# Reading an antibody interface with a Bacillus Knr4/Smi1-like protein

The starting design is an antibody Fv set against a Knr4/Smi1-like domain-containing protein from Bacillus. All structures here are modeled, so every effect on binding is a prediction, not a measurement.

Target: MTEEEFRAAEKSLRASFPKAYKRLLHKKNPAEIGEWIFFPIREQGRLQKTWDDVIRQNSVCREESMPDDMIVIADNGTGDKLCLKKADGVMEETVYLWDHETAGVELYAAAIGELIENEKE

Starting design: VH: EVQLVESGGGLVQPGGSLRLSCAASGFTFSDSDMNWVRQAPGKGLEWVGEILSKYYSYTTHYAESVKGRFTISRDDSKNSLYLQMNSLKTEDTAVYYCARDDMIFRNGRLINVGFDPWGQGTTVTVSS VL: DIVMTQTPLSLSVTPGQPASISCKSSQSLVDEYGRNRLNWVLQKPGQSPQRLIYEASYRFSGVPDRFSGSGSGTDFTLKISRVEAEDVGVYYCMQLYDGYTFGQGTKLEIK

The predicted pose of the binder on its target:
Amino acid sequence: MTEEEFRAAEKSLRASFPKAYKRLLHKKNPAEIGEWIFFPIREQGRLQKTWDDVIRQNSVCREESMPDDMIVIADNGTGDKLCLKKADGVMEETVYLWDHETAGVELYAAAIGELIENEKE
Amino acid sequence: EVQLVESGGGLVQPGGSLRLSCAASGFTFSDSDMNWVRQAPGKGLEWVGEILSKYYSYTTHYAESVKGRFTISRDDSKNSLYLQMNSLKTEDTAVYYCARDDMIFRNGRLINVGFDPWGQGTTVTVSS
Amino acid sequence: DIVMTQTPLSLSVTPGQPASISCKSSQSLVDEYGRNRLNWVLQKPGQSPQRLIYEASYRFSGVPDRFSGSGSGTDFTLKISRVEAEDVGVYYCMQLYDGYTFGQGTKLEIK
């Protein structure tokens, strides 16, 4: 994928991604960490393979109970979501868990790097 | 009721131009990716092009057979999709359908499941 | 470009008898999630197309159980276990692996 494709997602979501998120998706799109599967960044050369992208997941299929400042970035097949909190045009590094049963949001990892280390075990 | 209604078809000579319209109702048009698909008389279906939603800055893509001659546009305030056809050829004779990309949730993922709904079609005849 | 080839192009069936339609693609339609990016669409006489099957084998809501899809990779089949009068029309396979491409269609008629 290209920087332009990342910028298109950032423009649509009105916030910039953390560097760790960008590094993760550059390595593999879509990315996986443990049971978490990240929504892809949409690629012009792979439109159908990246159809279920982060823009769609935060626009047309966003859970109504999801707080307005949360950007959904991953799913684990249970309905639970990983989110980044956006503030002032920036997605913060902290990874939050949105619990689909309670609609509660809680800290899950301090950054994607910690998420990677935690899911190795 | 989710509905698409095409209009603007007619008879036109080769080299001419024609603009088709598609009126949408019953769903949030501005959230949807939209397509044109055509069917020549006695022939099969052929995808013509797409225009993505506002979330993708209305990016367009076209089949090679129409690239440079056809332009897809939309006006979300009017729930309307358009196809501008220039430099028309006899092989452009077809019924033209507008169609919405559809999706489903399965196992936490969105899956593109093709087109629904389709409009009723509007006929374009390019002939001397 | 992906080429979609349907056989037969025309089919006459006695009511109540089965029908089978083949669709072959010029390359595998299996994506990196293991999904077969192949749909079946029906166009009844005088009507616009309507959806039948997605991902080779999953029926859309409202599609009768007598329709079933099977196959993987490059070879796909649509079966109708007992053809009814309302099933007449043209059946298209459609790939969604790289853009959208339709087969030539198979016209189903009642004998």

Numbering is sequential along each chain. Antibody residues are marked heavy or light, and all others are the target's.

In CDR-H2, heavy Tyr55 and heavy Tyr56 lie along the stretch from Asp53 to Val60. CDR-H3 gathers around Trp51, while the light chain reaches Arg46, Gln48 and Lys49. Each design is built from and compared with the reference, the best so far.

## The heavy-chain loops and their light-chain neighbors

Heavy Gly108 grazes Asp75, and light Glu32 forms a salt bridge with Arg46. What do heavy Gly108→Arg and light Glu32→Asn do?

Result: Computed binding holds about level. The arginine packs along Gly77 to Gly79 and hydrogen-bonds to the Thr78 backbone, but lost salt bridges to Arg46 and Asp52 may offset this.

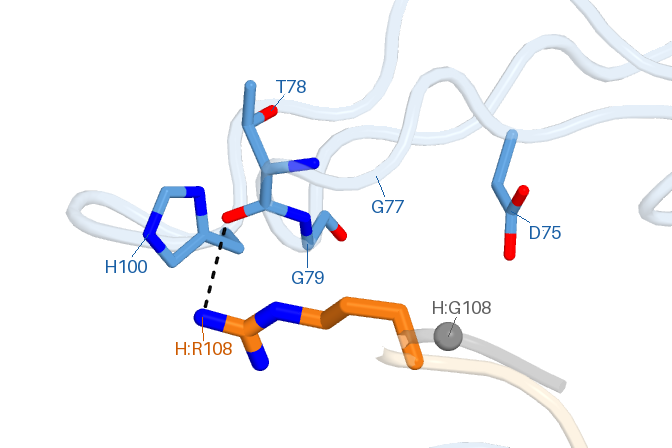
Heavy Gly108→Arg near Asp75, Gly77, Thr78 and Gly79, with the old residue gray, the new orange and the target's blue. Only one of the repeated predictions is pictured each time, with dashes for its possible hydrogen bonds; the text follows the consensus of the predictions, so the two can differ.

Heavy Tyr55 rests on Ser59 and Val60, its backbone hydrogen-bonded to Ser12. How does heavy Tyr55→His fare with light Glu32→Ser?

Result: The calculation strongly disfavors the pair. No reliable pose emerges, so poorer packing by the smaller ring is only a guess.

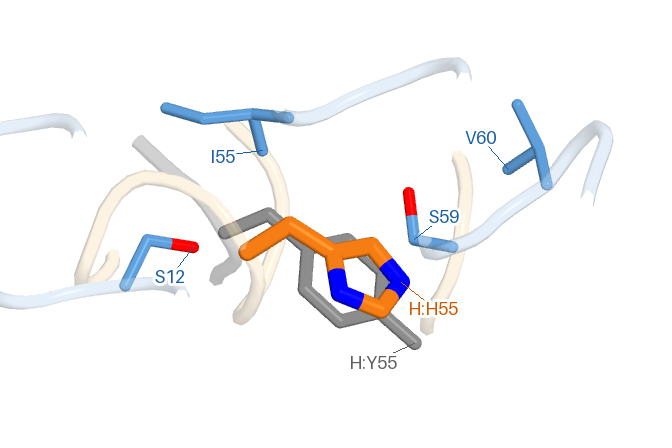
Heavy Tyr55→His near Ser12, Ser59 and Val60.

Heavy Ser57 skims Lys11, while heavy Leu110 contacts Trp51, Asp52, Arg56 and Cys61. What follows from heavy Ser57→Arg and heavy Leu110→Lys?

Result: Predicted binding is essentially unchanged. The lysine retains only Cys61, and the arginine's hydrogen bond to the Lys11 backbone may compensate.

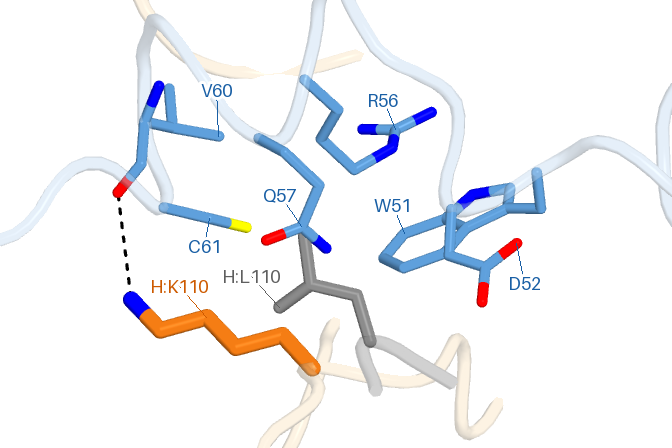
Heavy Leu110→Lys near Trp51, Asp52, Arg56 and Cys61.

Heavy Tyr56 nestles among Arg42, Ile55 and Arg56 and hydrogen-bonds to Asp53; light Arg37 just reaches Gln48. What about heavy Tyr56→Lys with light Arg37→Lys?

Result: Computed binding goes down sharply, leaving no dependable pose. A flexible positive side chain probably substitutes poorly for a ring beside two target arginines.

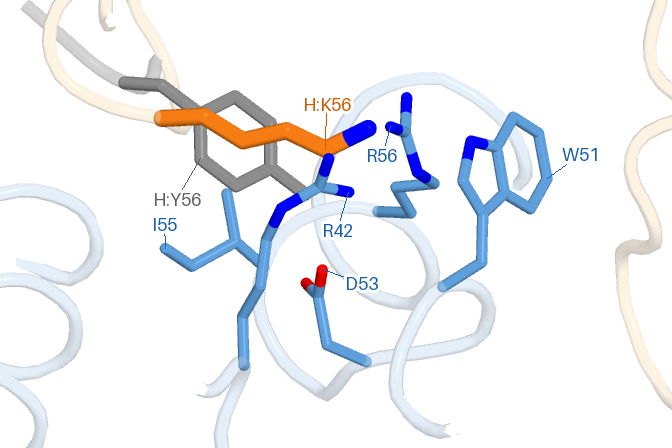
Heavy Tyr56→Lys, overlaid on the reference pose, near Arg42, Asp53 and Arg56.

Heavy Leu52 brushes Arg42, and heavy Asp101 has no stable target contact. What changes with heavy Leu52→Met and heavy Asp101→Glu?

Result: The swaps are predicted to improve binding greatly, and this design becomes the reference. Methionine packs against Arg42, while glutamate lies against Trp51, hydrogen-bonds to it and forms a salt bridge with Arg56. Longer reach with similar chemistry likely helps, though neither swap is isolated.

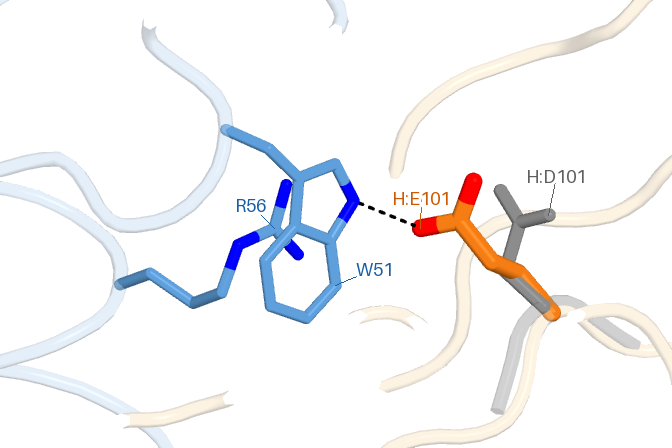
Heavy Asp101→Glu near Trp51 and Arg56.

## CDR-L3, CDR-L1 and the rim

Light Leu96 and light Asp98 make only glancing contact with Gln48. How do light Leu96→Gln and light Asp98→Leu compare?

Result: Computed binding drops steeply. Both new residues stay marginal, and heavy Leu110 loses Trp51, suggesting an indirect effect on loop arrangement.

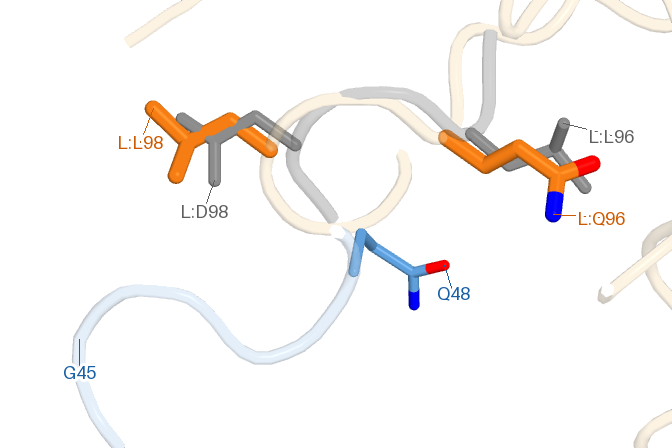
Light Leu96→Gln and light Asp98→Leu near Gly45 and Gln48.

Neither heavy Ser53 nor heavy Phe105 consistently touches the target. What comes of heavy Ser53→Asn and heavy Phe105→Tyr?

Result: The calculation favors them, and both enter the reference. They only graze Val60 and Lys81, respectively. Light Tyr33 gains Ile37 while heavy Met103 loses Val60, so the contacts offer no clear explanation.

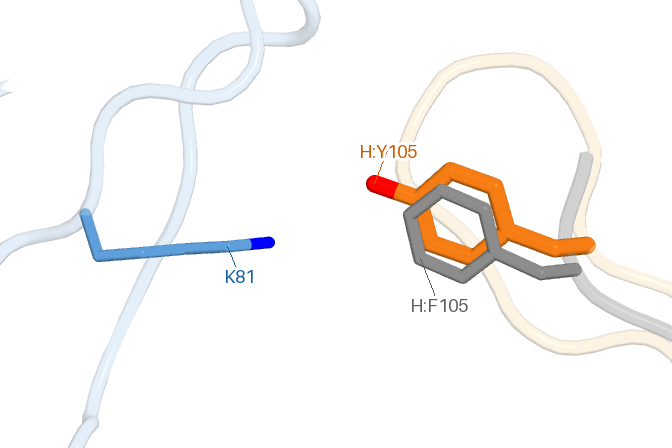
Heavy Phe105→Tyr near Lys81.

Heavy Ile104 lacks a steady target partner, and light Glu32 still pairs with Arg46. What happens with heavy Ile104→Gly and light Glu32→Tyr?

Result: Computed binding goes up, and both swaps carry forward. Glycine adds no contact, but tyrosine covers Lys28, Pro30 and Ile37 and hydrogen-bonds to the target's Glu32. Light Tyr33 also gains a hydrogen bond to Asp52. This broader contact plausibly outweighs losing the salt bridge and some hydrogen bonds elsewhere, although glycine may help by freeing its loop.

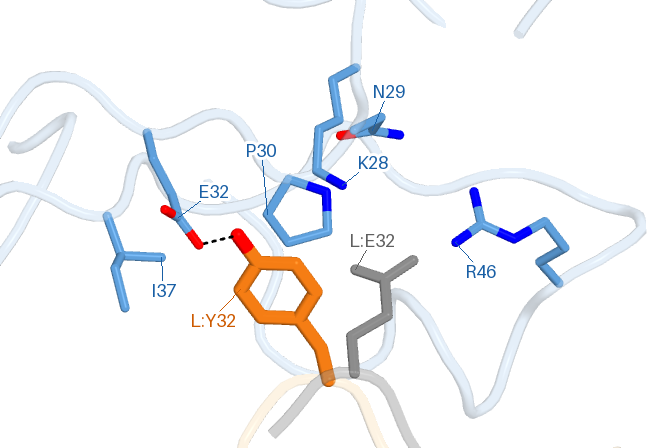
Light Glu32→Tyr near target Lys28, Pro30, Glu32, Ile37 and Arg46.

Light Gly99, like light Leu96, scarcely meets Gln48. Where do light Leu96→Tyr and light Gly99→Leu lead?

Result: They are predicted to impair binding severely. The new leucine reaches Leu47 and light Arg35 pairs with Asp52, but CDR-H3 loses packing at Trp51 and Cys61. The added bulk may displace that loop.

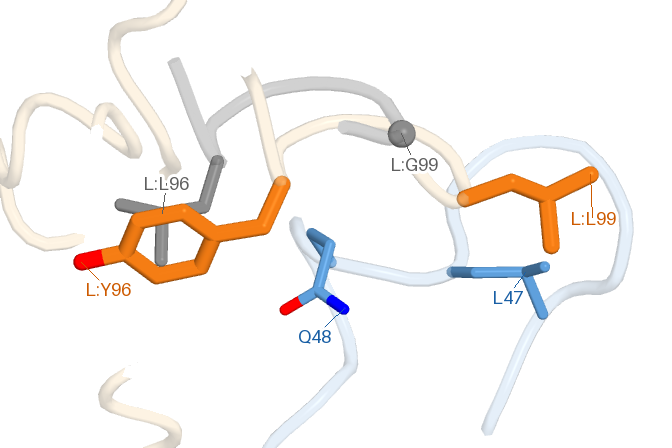
Light Leu96→Tyr and light Gly99→Leu near Leu47 and Gln48.

## The tyrosine contacts and the Trp51 patch

With heavy Tyr55 on Ser59 and Val60, and light Leu96 near Gln48, what do heavy Tyr55→Ile and light Leu96→Asn bring?

Result: This design is strongly disfavored by the calculation. Isoleucine keeps the backbone bond to Ser12 but loses the ring's packing. Either swap could be responsible, since other designs altering either position also fare badly.

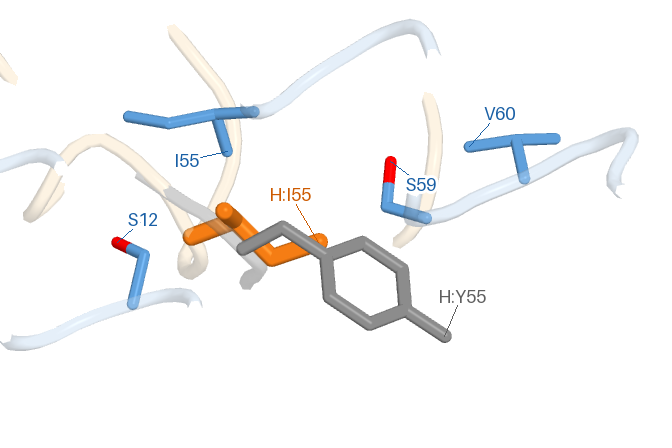
Heavy Tyr55→Ile near Ser12, Ser59 and Val60.

Heavy Glu101 holds Trp51, and light Tyr32 covers the Pro30 patch. What is the effect of heavy Glu101→Asp with light Tyr32→Ser?

Result: Computed binding goes down. Aspartate loses steady contact and serine merely brushes Pro30, so both appear too short.

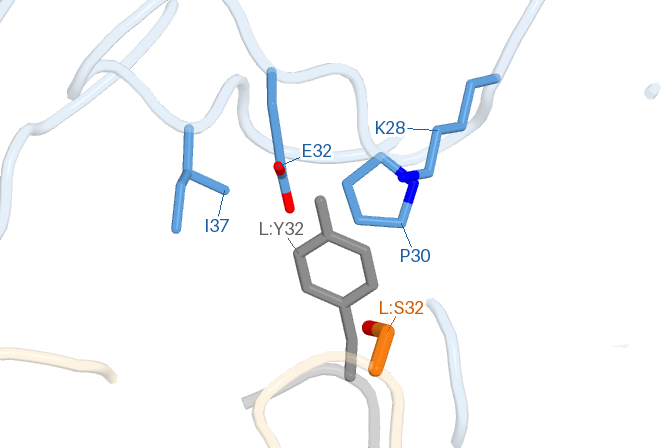
Light Tyr32→Ser near target Lys28, Pro30, Glu32 and Ile37.

Heavy Tyr56 hydrogen-bonds to Asp53, while light Tyr33 bonds to Asp52 and leans on Ile37. How do heavy Tyr56→Phe and light Tyr33→Asn perform?

Result: Predicted binding falls far, and the pose is uncertain. Phenylalanine keeps the ring without the hydroxyl, which may matter, but the light-chain swap could equally explain the loss.

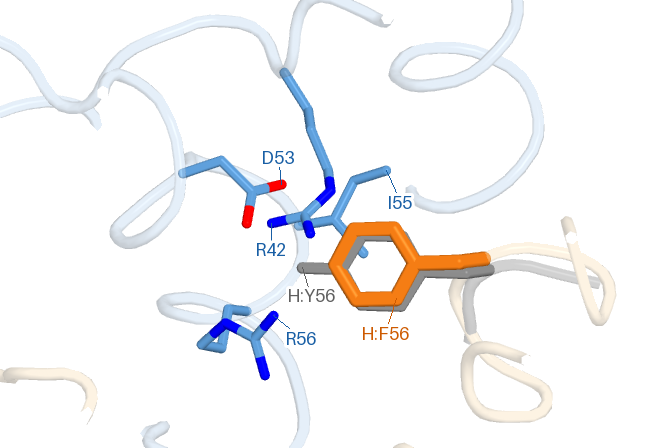
Heavy Tyr56→Phe near Arg42, Asp53, Ile55 and Arg56.

Heavy Leu110 now sits against Trp51, Arg56 and Cys61, and light Tyr97 against Lys49. What about heavy Leu110→Arg with light Tyr97→Leu?

Result: The pair is predicted to impair binding. Arginine trades Arg56 for a salt bridge with Glu63, and leucine keeps Lys49. The cost may lie elsewhere, as neighbors lose contacts with Arg56, Val60 and Asp52.

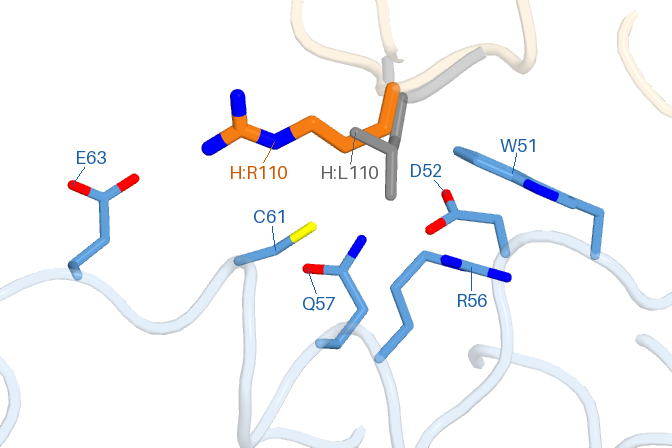
Heavy Leu110→Arg near Trp51, Arg56, Cys61 and Glu63.

Light Asp98 skirts Gln48 and Lys49. How does light Asp98→Glu fare alongside heavy Leu110→His on the Trp51 patch?

Result: The calculation shows no clear preference, and the reference stays. Histidine keeps Trp51 and Cys61 and hydrogen-bonds to Gln57, perhaps balancing packing lost at Arg56, Val60 and Gln48.

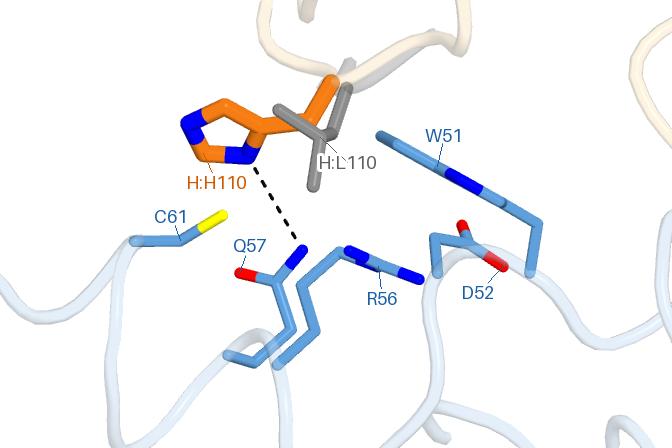
Heavy Leu110→His near Trp51, Arg56, Gln57 and Cys61.

What if light Asp98→Glu instead accompanies heavy Tyr56→Ser, at the site lined by Arg42, Asp53, Ile55 and Arg56?

Result: Computed binding plunges, and no trustworthy pose remains. Because the previous design tolerates the glutamate, removing the tyrosine is the likelier cause.

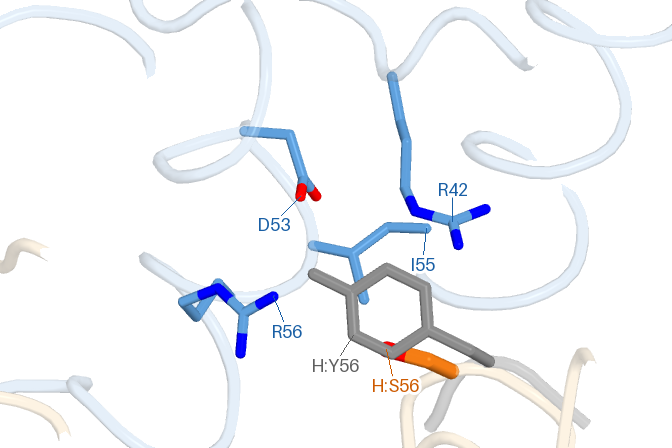
Heavy Tyr56→Ser, overlaid on the reference pose, near Arg42, Asp53, Ile55 and Arg56.

Heavy Asn112 hydrogen-bonds to Gln48 and touches Trp51. What does heavy Asn112→Pro do together with light Tyr32→Ser at the Pro30 patch?

Result: The calculation weighs heavily against them. Proline keeps Trp51 but loses the Gln48 bond, serine leaves the patch, and heavy Glu101 loses its hydrogen bond to Trp51. Proline's rigid backbone may compound the loss of the aromatic ring.

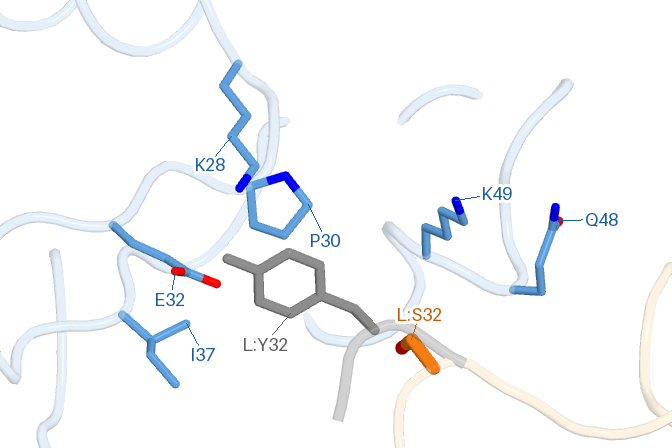
Light Tyr32→Ser near Pro30, Ile37, Gln48 and Lys49.

Heavy Asn53 grazes Val60, and light Tyr32 hydrogen-bonds to target Glu32. What follows from heavy Asn53→Phe and light Tyr32→Trp?

Result: These swaps are predicted to impair binding greatly. Tryptophan preserves the packing without the hydrogen bond. Phenylalanine settles on Val60 while heavy Tyr55 loses it, suggesting that the rings compete for space.

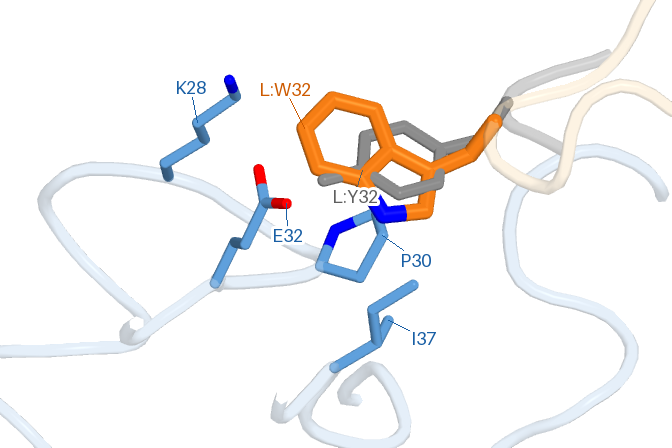
Light Tyr32→Trp near target Lys28, Pro30, Glu32 and Ile37.

## The whole interface

The top-ranked design carries heavy Leu52→Met, heavy Ser53→Asn, heavy Asp101→Glu, heavy Ile104→Gly, heavy Phe105→Tyr and light Glu32→Tyr. Its computed binding is far better than the starting design's, and its interface is modeled with confidence.

Final design: VH: EVQLVESGGGLVQPGGSLRLSCAASGFTFSDSDMNWVRQAPGKGLEWVGEIMNKYYSYTTHYAESVKGRFTISRDDSKNSLYLQMNSLKTEDTAVYYCAREDMGYRNGRLINVGFDPWGQGTTVTVSS VL: DIVMTQTPLSLSVTPGQPASISCKSSQSLVDYYGRNRLNWVLQKPGQSPQRLIYEASYRFSGVPDRFSGSGSGTDFTLKISRVEAEDVGVYYCMQLYDGYTFGQGTKLEIK

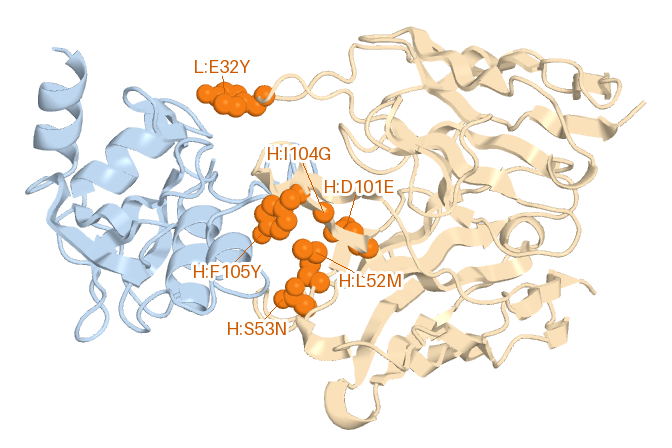
The final complex, with the target pale blue, the antibody pale orange and side chains that differ from the start as orange spheres.

Because swaps come in pairs, preferences at single positions are inferences. The predictions favor tyrosines that combine packing with hydrogen bonding: heavy Tyr56 at Asp53, light Tyr32 at Pro30 and target Glu32, and probably light Tyr33 at Asp52. They also favor the ring of heavy Tyr55 over Ser59 and Val60.

Around Trp51, they favor the reach of heavy Glu101, nonpolar packing from heavy Met103, and the amide of heavy Asn112 bonded to Gln48. Flexible heavy Met52 appears to suit Arg42, while heavy Leu110 can give way to lysine or histidine in the pairings tried.

The predictions disfavor designs that shrink the contacting tyrosines, remove their hydroxyls, crowd Val60 or replace light Leu96, even though that leucine hardly meets the target.